The binder covers a surface of a Mop domain-containing protein from Methanomicrobiales formed by a short helix, the loop after it and nearby strands, including one near the C-terminus. Nonpolar side chains lie here among charged ones. Nothing has been tested in an assay: all structures and effects on binding are a model's predictions.

Target sequence: MDEGKAGVVLNTPKSRKVASFIGIENILDGTVTANDGGHATVVAGGQAFEALTDAAPGEEVTLCIRADDVVISVGDGRRSSARNTMAGTVVLVVENGPIAEVQVDAGVTLTAVLTRRSVQDLGLVPGTPVTLSVKATAIHVIRSFS

Starting binder sequence: SARYTRMLEELIFSVARILDALEYEPEKAREYLAELEAIARKYGTDQSIFSYEFMREYVEANL

In silico complex, binder last:
Amino acid sequence: MDEGKAGVVLNTPKSRKVASFIGIENILDGTVTANDGGHATVVAGGQAFEALTDAAPGEEVTLCIRADDVVISVGDGRRSSARNTMAGTVVLVVENGPIAEVQVDAGVTLTAVLTRRSVQDLGLVPGTPVTLSVKATAIHVIRSFS
Amino acid sequence: SARYTRMLEELIFSVARILDALEYEPEKAREYLAELEAIARKYGTDQSIFSYEFMREYVEANL
């Protein structure tokens, strides 16, 4: 009834291909470890995420995060409504006209989309230390059967 | 946001089925593509329409 039995295995090379067809750059396998009134903690790739879901503790889920919902800051990123902040290091910057995709290793690899100007202004190159921020409301929790 | 999450779930499962069909049951790929089109009409979002259009072109290239 779990992984693969529903005909979808979400954290494989095939799931990355699926991601490209639906336009979601960040798809992570995780396990819910706590849920307090719909405010859940989900561990994916050794990183704890706060997300809104009815999924129960122990439940295996998939997290979907749009790249334009991943915020990169350099230095002292201070106050925000983002519940999920994590330190990371830029791995790759791919520019496509006015837009750049920036891959960051934060224990899990996450992709952010920024303007080319922002990449330049923040000095983002492979090796740049950064902070990633993601709002709990921007993390979409996919259950095996909803 | 629950509707958006449900849309993503439907898109993911539908696209995965089409990719499996292209590899193992190509005679069903058009049937499953029609289901993805129905999902795109149901939600009407840019994302769901993109998913259908991109997958349609991929299916046409791989049948």

The helical, 63-residue binder lays helix 1 across the target's K14, K17, V18, F21, I22, I24, H140 and I142, while its helix 3 gathers around the target's F21. Each trial makes substitutions in the reference, the best binder so far, initially the starting design.

## Trial 1

Is the variant with E9->D and F54->L predicted to bind worse than the reference?

Yes, far worse. In helix 1, E9 packs against the target's I142 and hydrogen-bonds to S146; the shorter aspartate bonds to H140 instead. In helix 3, leucine keeps the contact with the target's F21. The binder shifts, and its Y4 and T5 lose H140, suggesting a disturbance beyond the substituted sites.

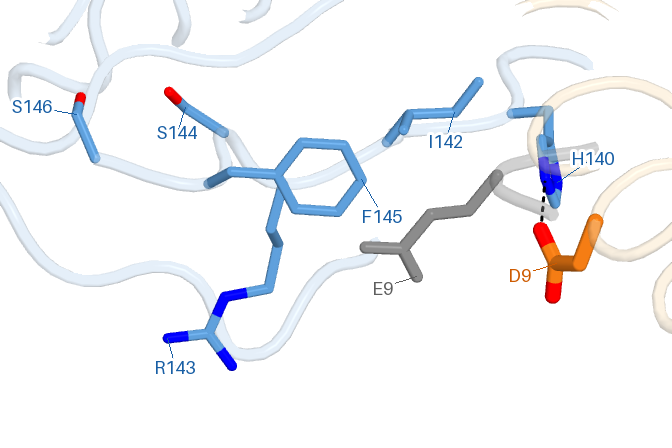
E9->D beside the target's H140, I142 and S146, with the old side chain gray, the new one orange and target residues blue. Only one of the repeated predictions is pictured each time, with dashes for its possible hydrogen bonds; the text follows the consensus of the predictions, so the two can differ.

## Trial 2

With Y4->L and L11->G, would the binder be expected to hold the target more firmly?

No, much less firmly. Y4 lies against the target's R66 and H140, whereas leucine reaches only H140. Position 11 merely grazes the target's I22 before and after, but flexible glycine may destabilize helix 1.

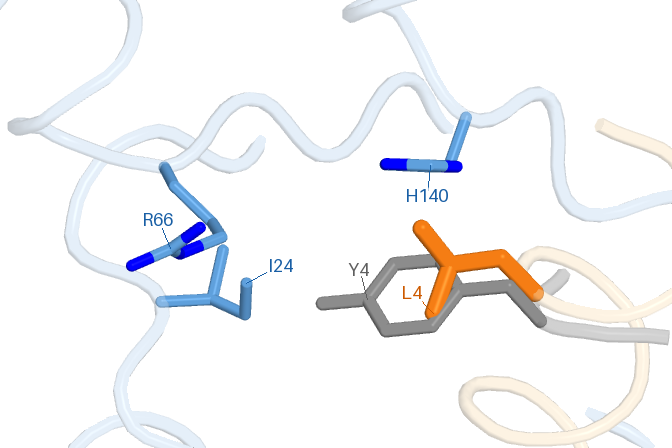
Y4->L with the target's I24, R66 and H140.

## Trial 3

Can you say whether Y4->R, E9->L and Y58->G improve the predicted attachment?

They weaken it greatly, leaving no reliable placement on the target. Arginine brings positive charge near the target's R66, leucine cannot make E9's side-chain hydrogen bond, and glycine removes the helix 3 ring that rests on the target's K17 and F21. Any of these could contribute.

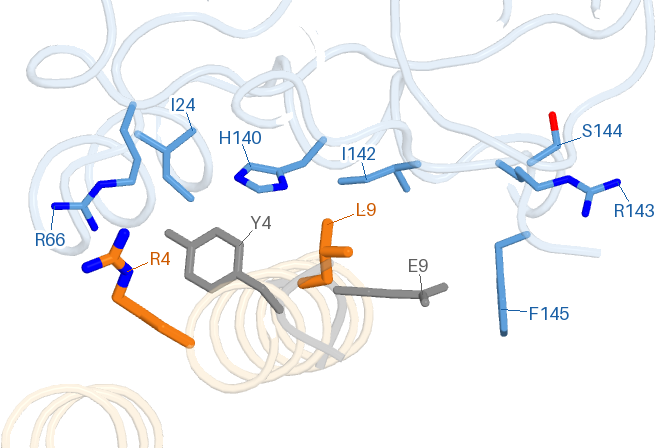
E9->L and Y4->R with the target's R66, H140 and I142.

## Trial 4

Does the variant with I12->V and F13->Y fall below the reference in predicted binding?

No, it is better and becomes the reference. Midway along helix 1, I12 contacts the target's V18 and I22; the smaller valine meets I22, I142 and F145. F13 hardly reaches the target, but tyrosine packs against its R143 and F145 and hydrogen-bonds to the S144 backbone. The binder's E9 also gains a bond to the target's R143 backbone. Together, the substitutions appear to engage the target's C-terminal stretch more closely.

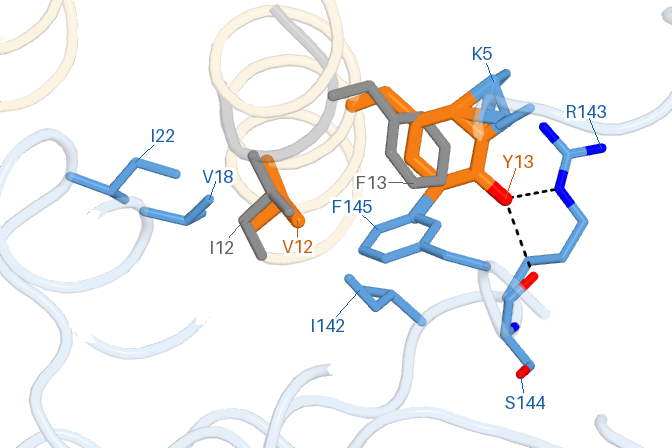
I12->V and F13->Y with the target's I22, I142, R143, S144 and F145.

## Trial 5

Would Y13->I, A16->L and D20->N give a firmer modelled grip?

No, a much weaker one, with the binder's position uncertain. Isoleucine lacks Y13's ring and hydroxyl, leucine adds bulk where A16 skims the target's K14 and V18, and neutral asparagine cannot keep D20's salt bridge to the target's K14. Losing that charge pair is one plausible cause.

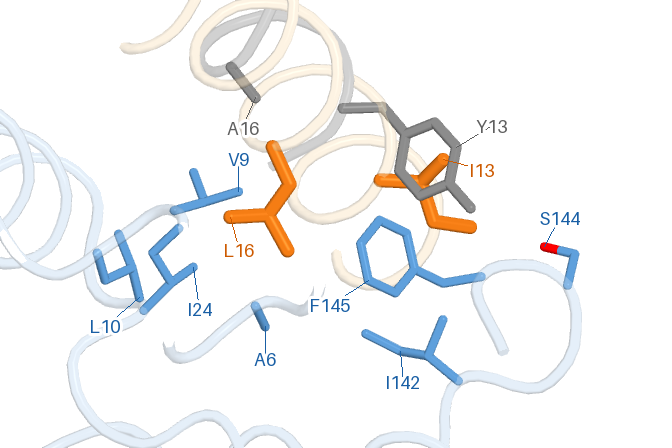
Y13->I and A16->L with the target's I24, I142, S144 and F145.

## Trial 6

Could you tell whether the binder is predicted to attach better after V12->A, Y13->E and F54->I?

Yes, it is, and this variant becomes the reference. Of valine's target partners, alanine keeps only F145. Glutamate just brushes the target's R143 and F145, giving up tyrosine's packing and hydrogen bond. Isoleucine still meets the target's F21, while the binder's L19 loses the target's V18.

These contacts do not explain the gain. Alanine's preference for helices or glutamate's attraction to the target's R143 might help, but neither is tested alone.

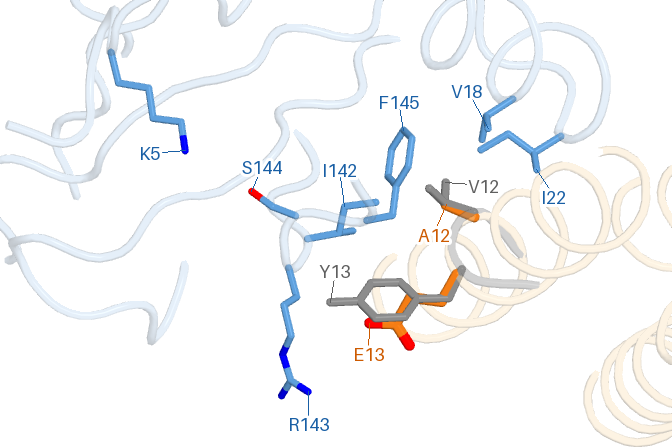
V12->A and Y13->E with the target's I22, I142, R143 and F145.

## Trial 7

Is predicted binding worse with L8->Y and L19->F?

Yes, by a wide margin, and no dependable complex emerges. In helix 1, L8 nestles against the target's I24 and H140, and L19 against its K17 and F21. Larger, rigid rings may fit poorly in one or both spaces.

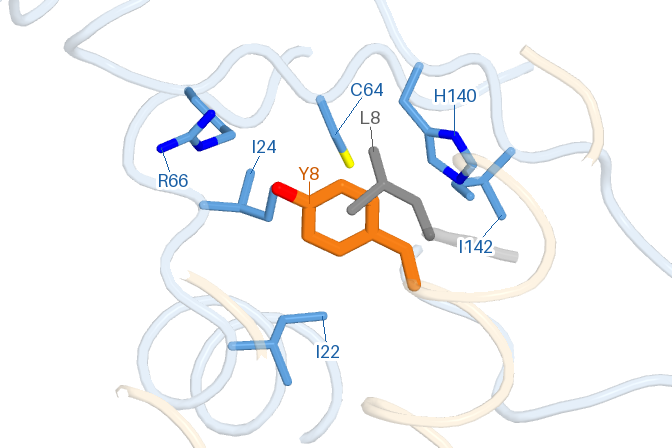
L8->Y with the target's I24, H140 and I142.

## Trial 8

If the binder carried E9->P and L19->E, would its predicted hold be firmer?

No, far looser, without a convincing binding position. Proline tends to break helices and cannot reproduce E9's bond to the target's R143 backbone. Glutamate at 19 might pair with the target's K17, but it also puts charge where leucine covers the nonpolar F21.

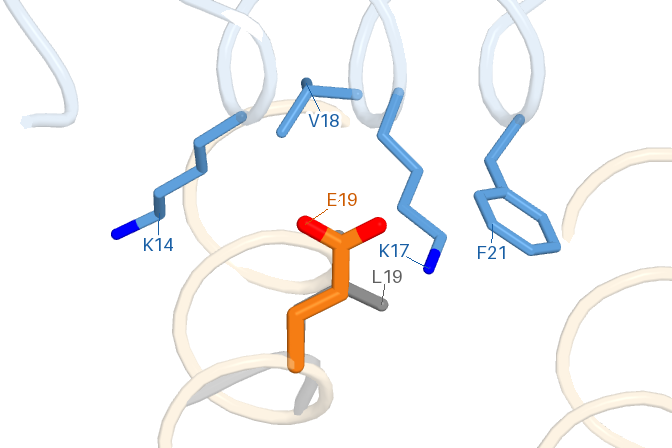
L19->E, overlaid on the reference's pose, with the target's K17, V18 and F21.

## Trial 9

Can you say whether T5->Q, A12->S and Q47->M make the modelled binder attach better?

It attaches much less well, and its placement is unresolved. Glutamine may be too long to preserve T5's hydrogen bond to the target's H140. Serine puts a hydroxyl where A12 meets the target's nonpolar F145. Methionine, in helix 3, lacks the amide with which Q47 can bond to the target's I22 backbone.

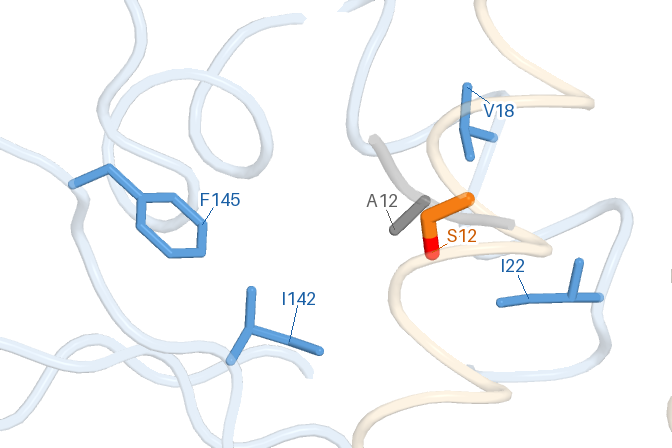
A12->S with the target's I22, I142 and F145.

## Trial 10

Is the variant with L8->K, A16->P and D20->H expected to bind worse than the reference?

Yes, far worse, with no trustworthy arrangement of the two chains. Lysine brings charge toward the target's nonpolar I24. Proline may kink helix 1 where A16 now rests on the target's F145, and histidine removes the negative charge facing the target's K14.

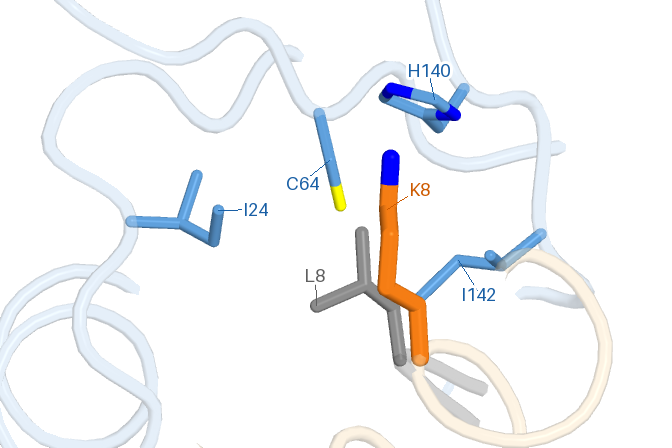
L8->K, overlaid on the reference's pose, with the target's I24, H140 and I142.

## Trial 11

Would L8->Y together with D20->W tighten the predicted hold?

No, it loosens greatly, and the binder's location is unclear. Tryptophan cannot form D20's salt bridge to the target's K14. Tyrosine at 8 has now fared badly with different companions, which casts suspicion on its fit beside the target's I24 and H140 without isolating it.

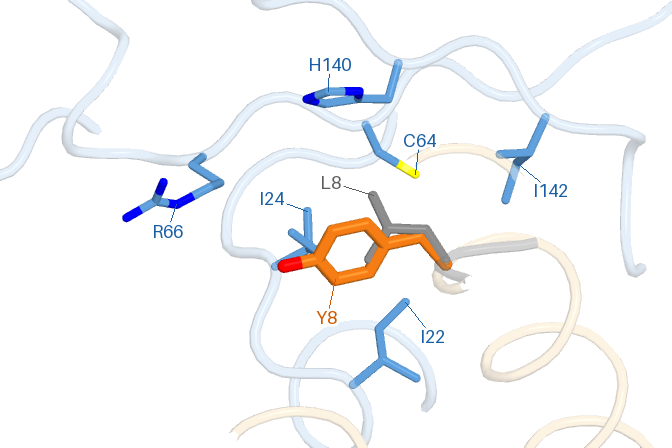
L8->Y, overlaid on the reference's pose, with the target's I24, R66 and H140.

## Trial 12

Could you tell whether computed attachment improves after E13->Q, S51->Y and M55->N?

It declines sharply, and no credible pose remains. E13 has little target contact to lose, though its charge may matter. In helix 3, small S51 hydrogen-bonds to the backbone of the target's F21, and M55 packs against that residue. Tyrosine probably crowds this close approach, while asparagine offers less nonpolar cover.

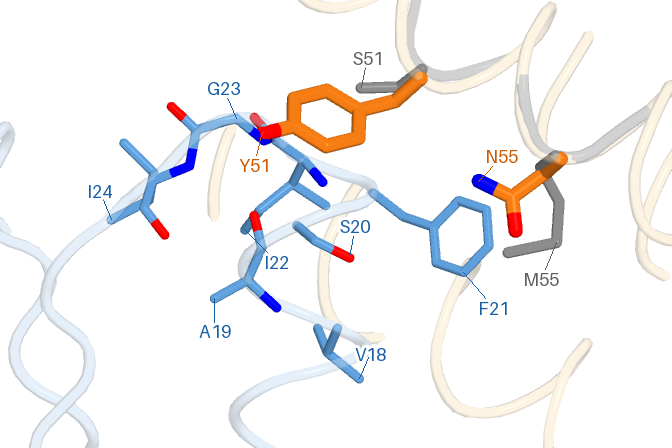
S51->Y and M55->N, overlaid on the reference's pose, with the target's S20, F21 and I22.

## Trial 13

Do Y4->P, L8->F and I54->L make predicted binding worse?

Yes, much worse. Proline scarcely touches the target's H140, which Y4 packs against. Phenylalanine keeps L8's target partners and adds I22 and R66, while leucine at 54 still meets F21. However, the binder's T5 loses its bond to the target's H140, and E9 loses both I142 and the R143 backbone bond. The extra packing at 8 evidently does not offset the combined costs.

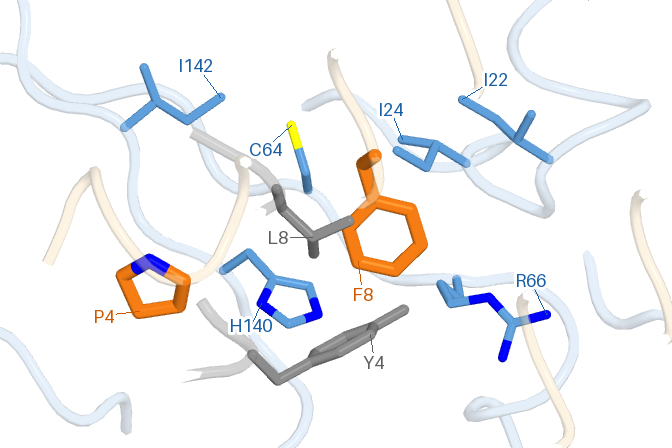
L8->F and Y4->P with the target's I22, I24, R66 and H140.

## Trial 14

Given Y4->L, E9->R and L11->F, would the modelled binder hold on more firmly?

No, far less firmly, and its orientation is in doubt. Leucine removes the ring lying on the target's H140, arginine reverses E9's charge beside the target's R143, and phenylalanine enlarges the side chain now resting on the target's I22. Repulsion and crowding are both plausible.

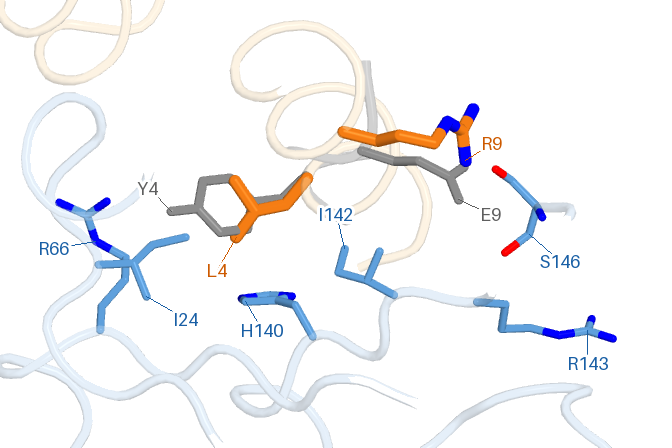
E9->R and Y4->L with the target's H140, I142 and R143.

## Trial 15

Can you say whether E13->V, V15->Y and S51->L bring better predicted attachment?

They bring much poorer attachment, with no reliable docking position. V15 sits among the target's V18, F21 and I22, probably with little room for tyrosine. Leucine lacks S51's hydroxyl for bonding to the target's F21 backbone, and valine at 13 removes a negative charge near the target's R143.

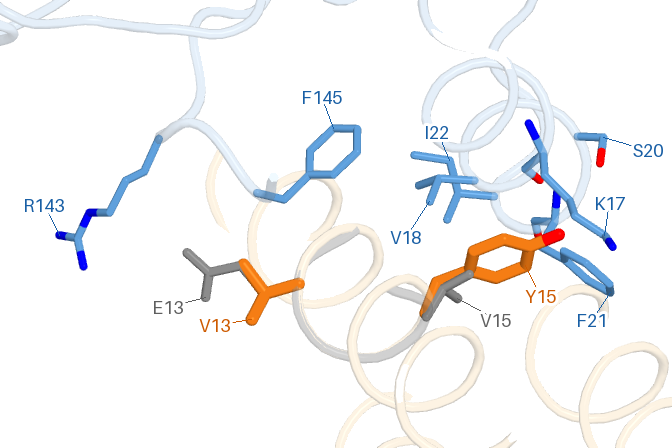
V15->Y and E13->V, overlaid on the reference's pose, with the target's V18, F21, I22 and R143.

## Trial 16

Is the variant with L8->I, L11->V and L19->Y a worse binder in the model?

Yes, markedly, and it cannot be placed with confidence. Isoleucine and valine remain nonpolar, but branching near the backbone suits helices less and may alter packing against the target's I24 and I22. Tyrosine again puts a ring where L19 meets the target's K17 and F21.

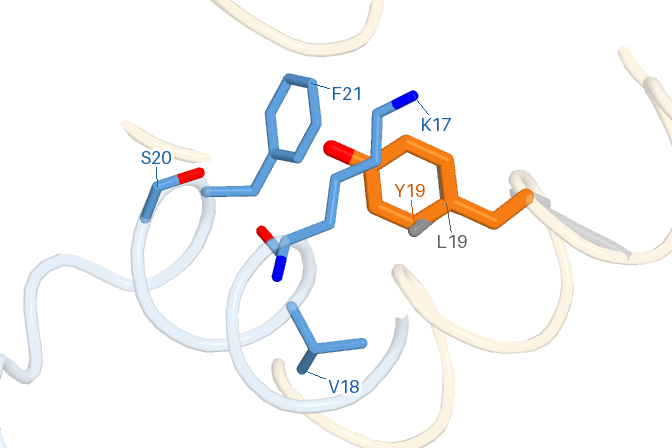
L19->Y, overlaid on the reference's pose, with the target's K17, V18 and F21.

## Trial 17

Would S1->H, Q47->S and Y58->F be expected to strengthen the binder's hold?

No, they weaken it greatly. At the binder's N-terminus, serine only grazes the target's H140, whereas histidine packs on T137 and bonds to its backbone. The binder's Y4 also regains the target's R66. But serine at 47 loses glutamine's bond to the target's I22 backbone, and phenylalanine keeps F21 while losing tyrosine's bond to K17. The binder's V15 and A16 also part from the target's I22 and F145, respectively. These losses seem to outweigh the gains.

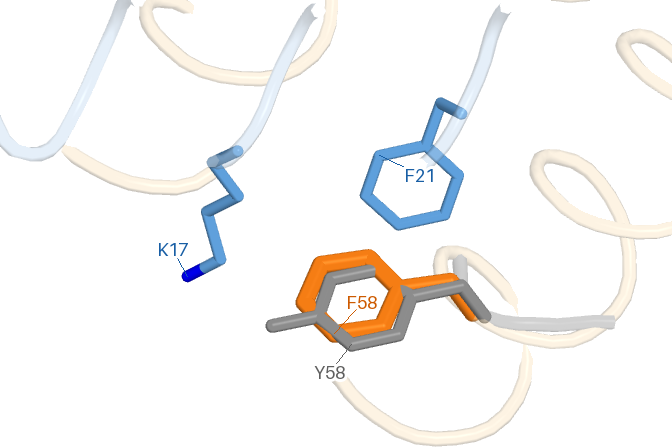
Y58->F with the target's K17 and F21.

## What the target asks of a binder

The best design overall comes from trial 6, carrying I12->A, F13->E and F54->I relative to the start, and its predicted interface is confident.

Final binder sequence: SARYTRMLEELAESVARILDALEYEPEKAREYLAELEAIARKYGTDQSIFSYEIMREYVEANL

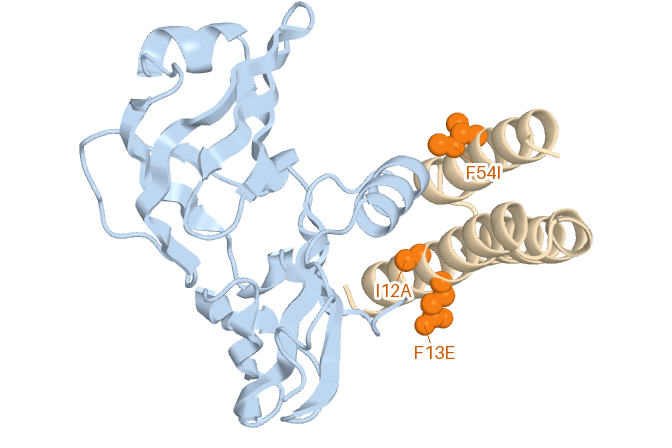
The final complex, with the target pale blue, the binder pale orange and side chains differing from the start as orange spheres.

Every trial combines substitutions, so preferences at single positions are inferences. The predictions favor a nonpolar center: the binder's L8, L11, V15 and L19 lie along the target's I24, I22, V18 and F21, and its I54, M55 and Y58 complete the cover over F21. Small alanines at binder positions 12 and 16 suit the target's F145, while position 13 accepts tyrosine or glutamate in the combinations tried.

They also favor keeping the surrounding polar anchors: the binder's T5, beside the Y4 ring, bonds to the target's H140, E9 to the R143 backbone, D20 to K14, Q47 and S51 to the I22 and F21 backbones, and Y58 to K17. They disfavor combinations that remove these anchors, put rings at binder positions 8, 11, 15, 19 or 51, bring charge into the nonpolar center, or place proline or glycine within the contacting helices.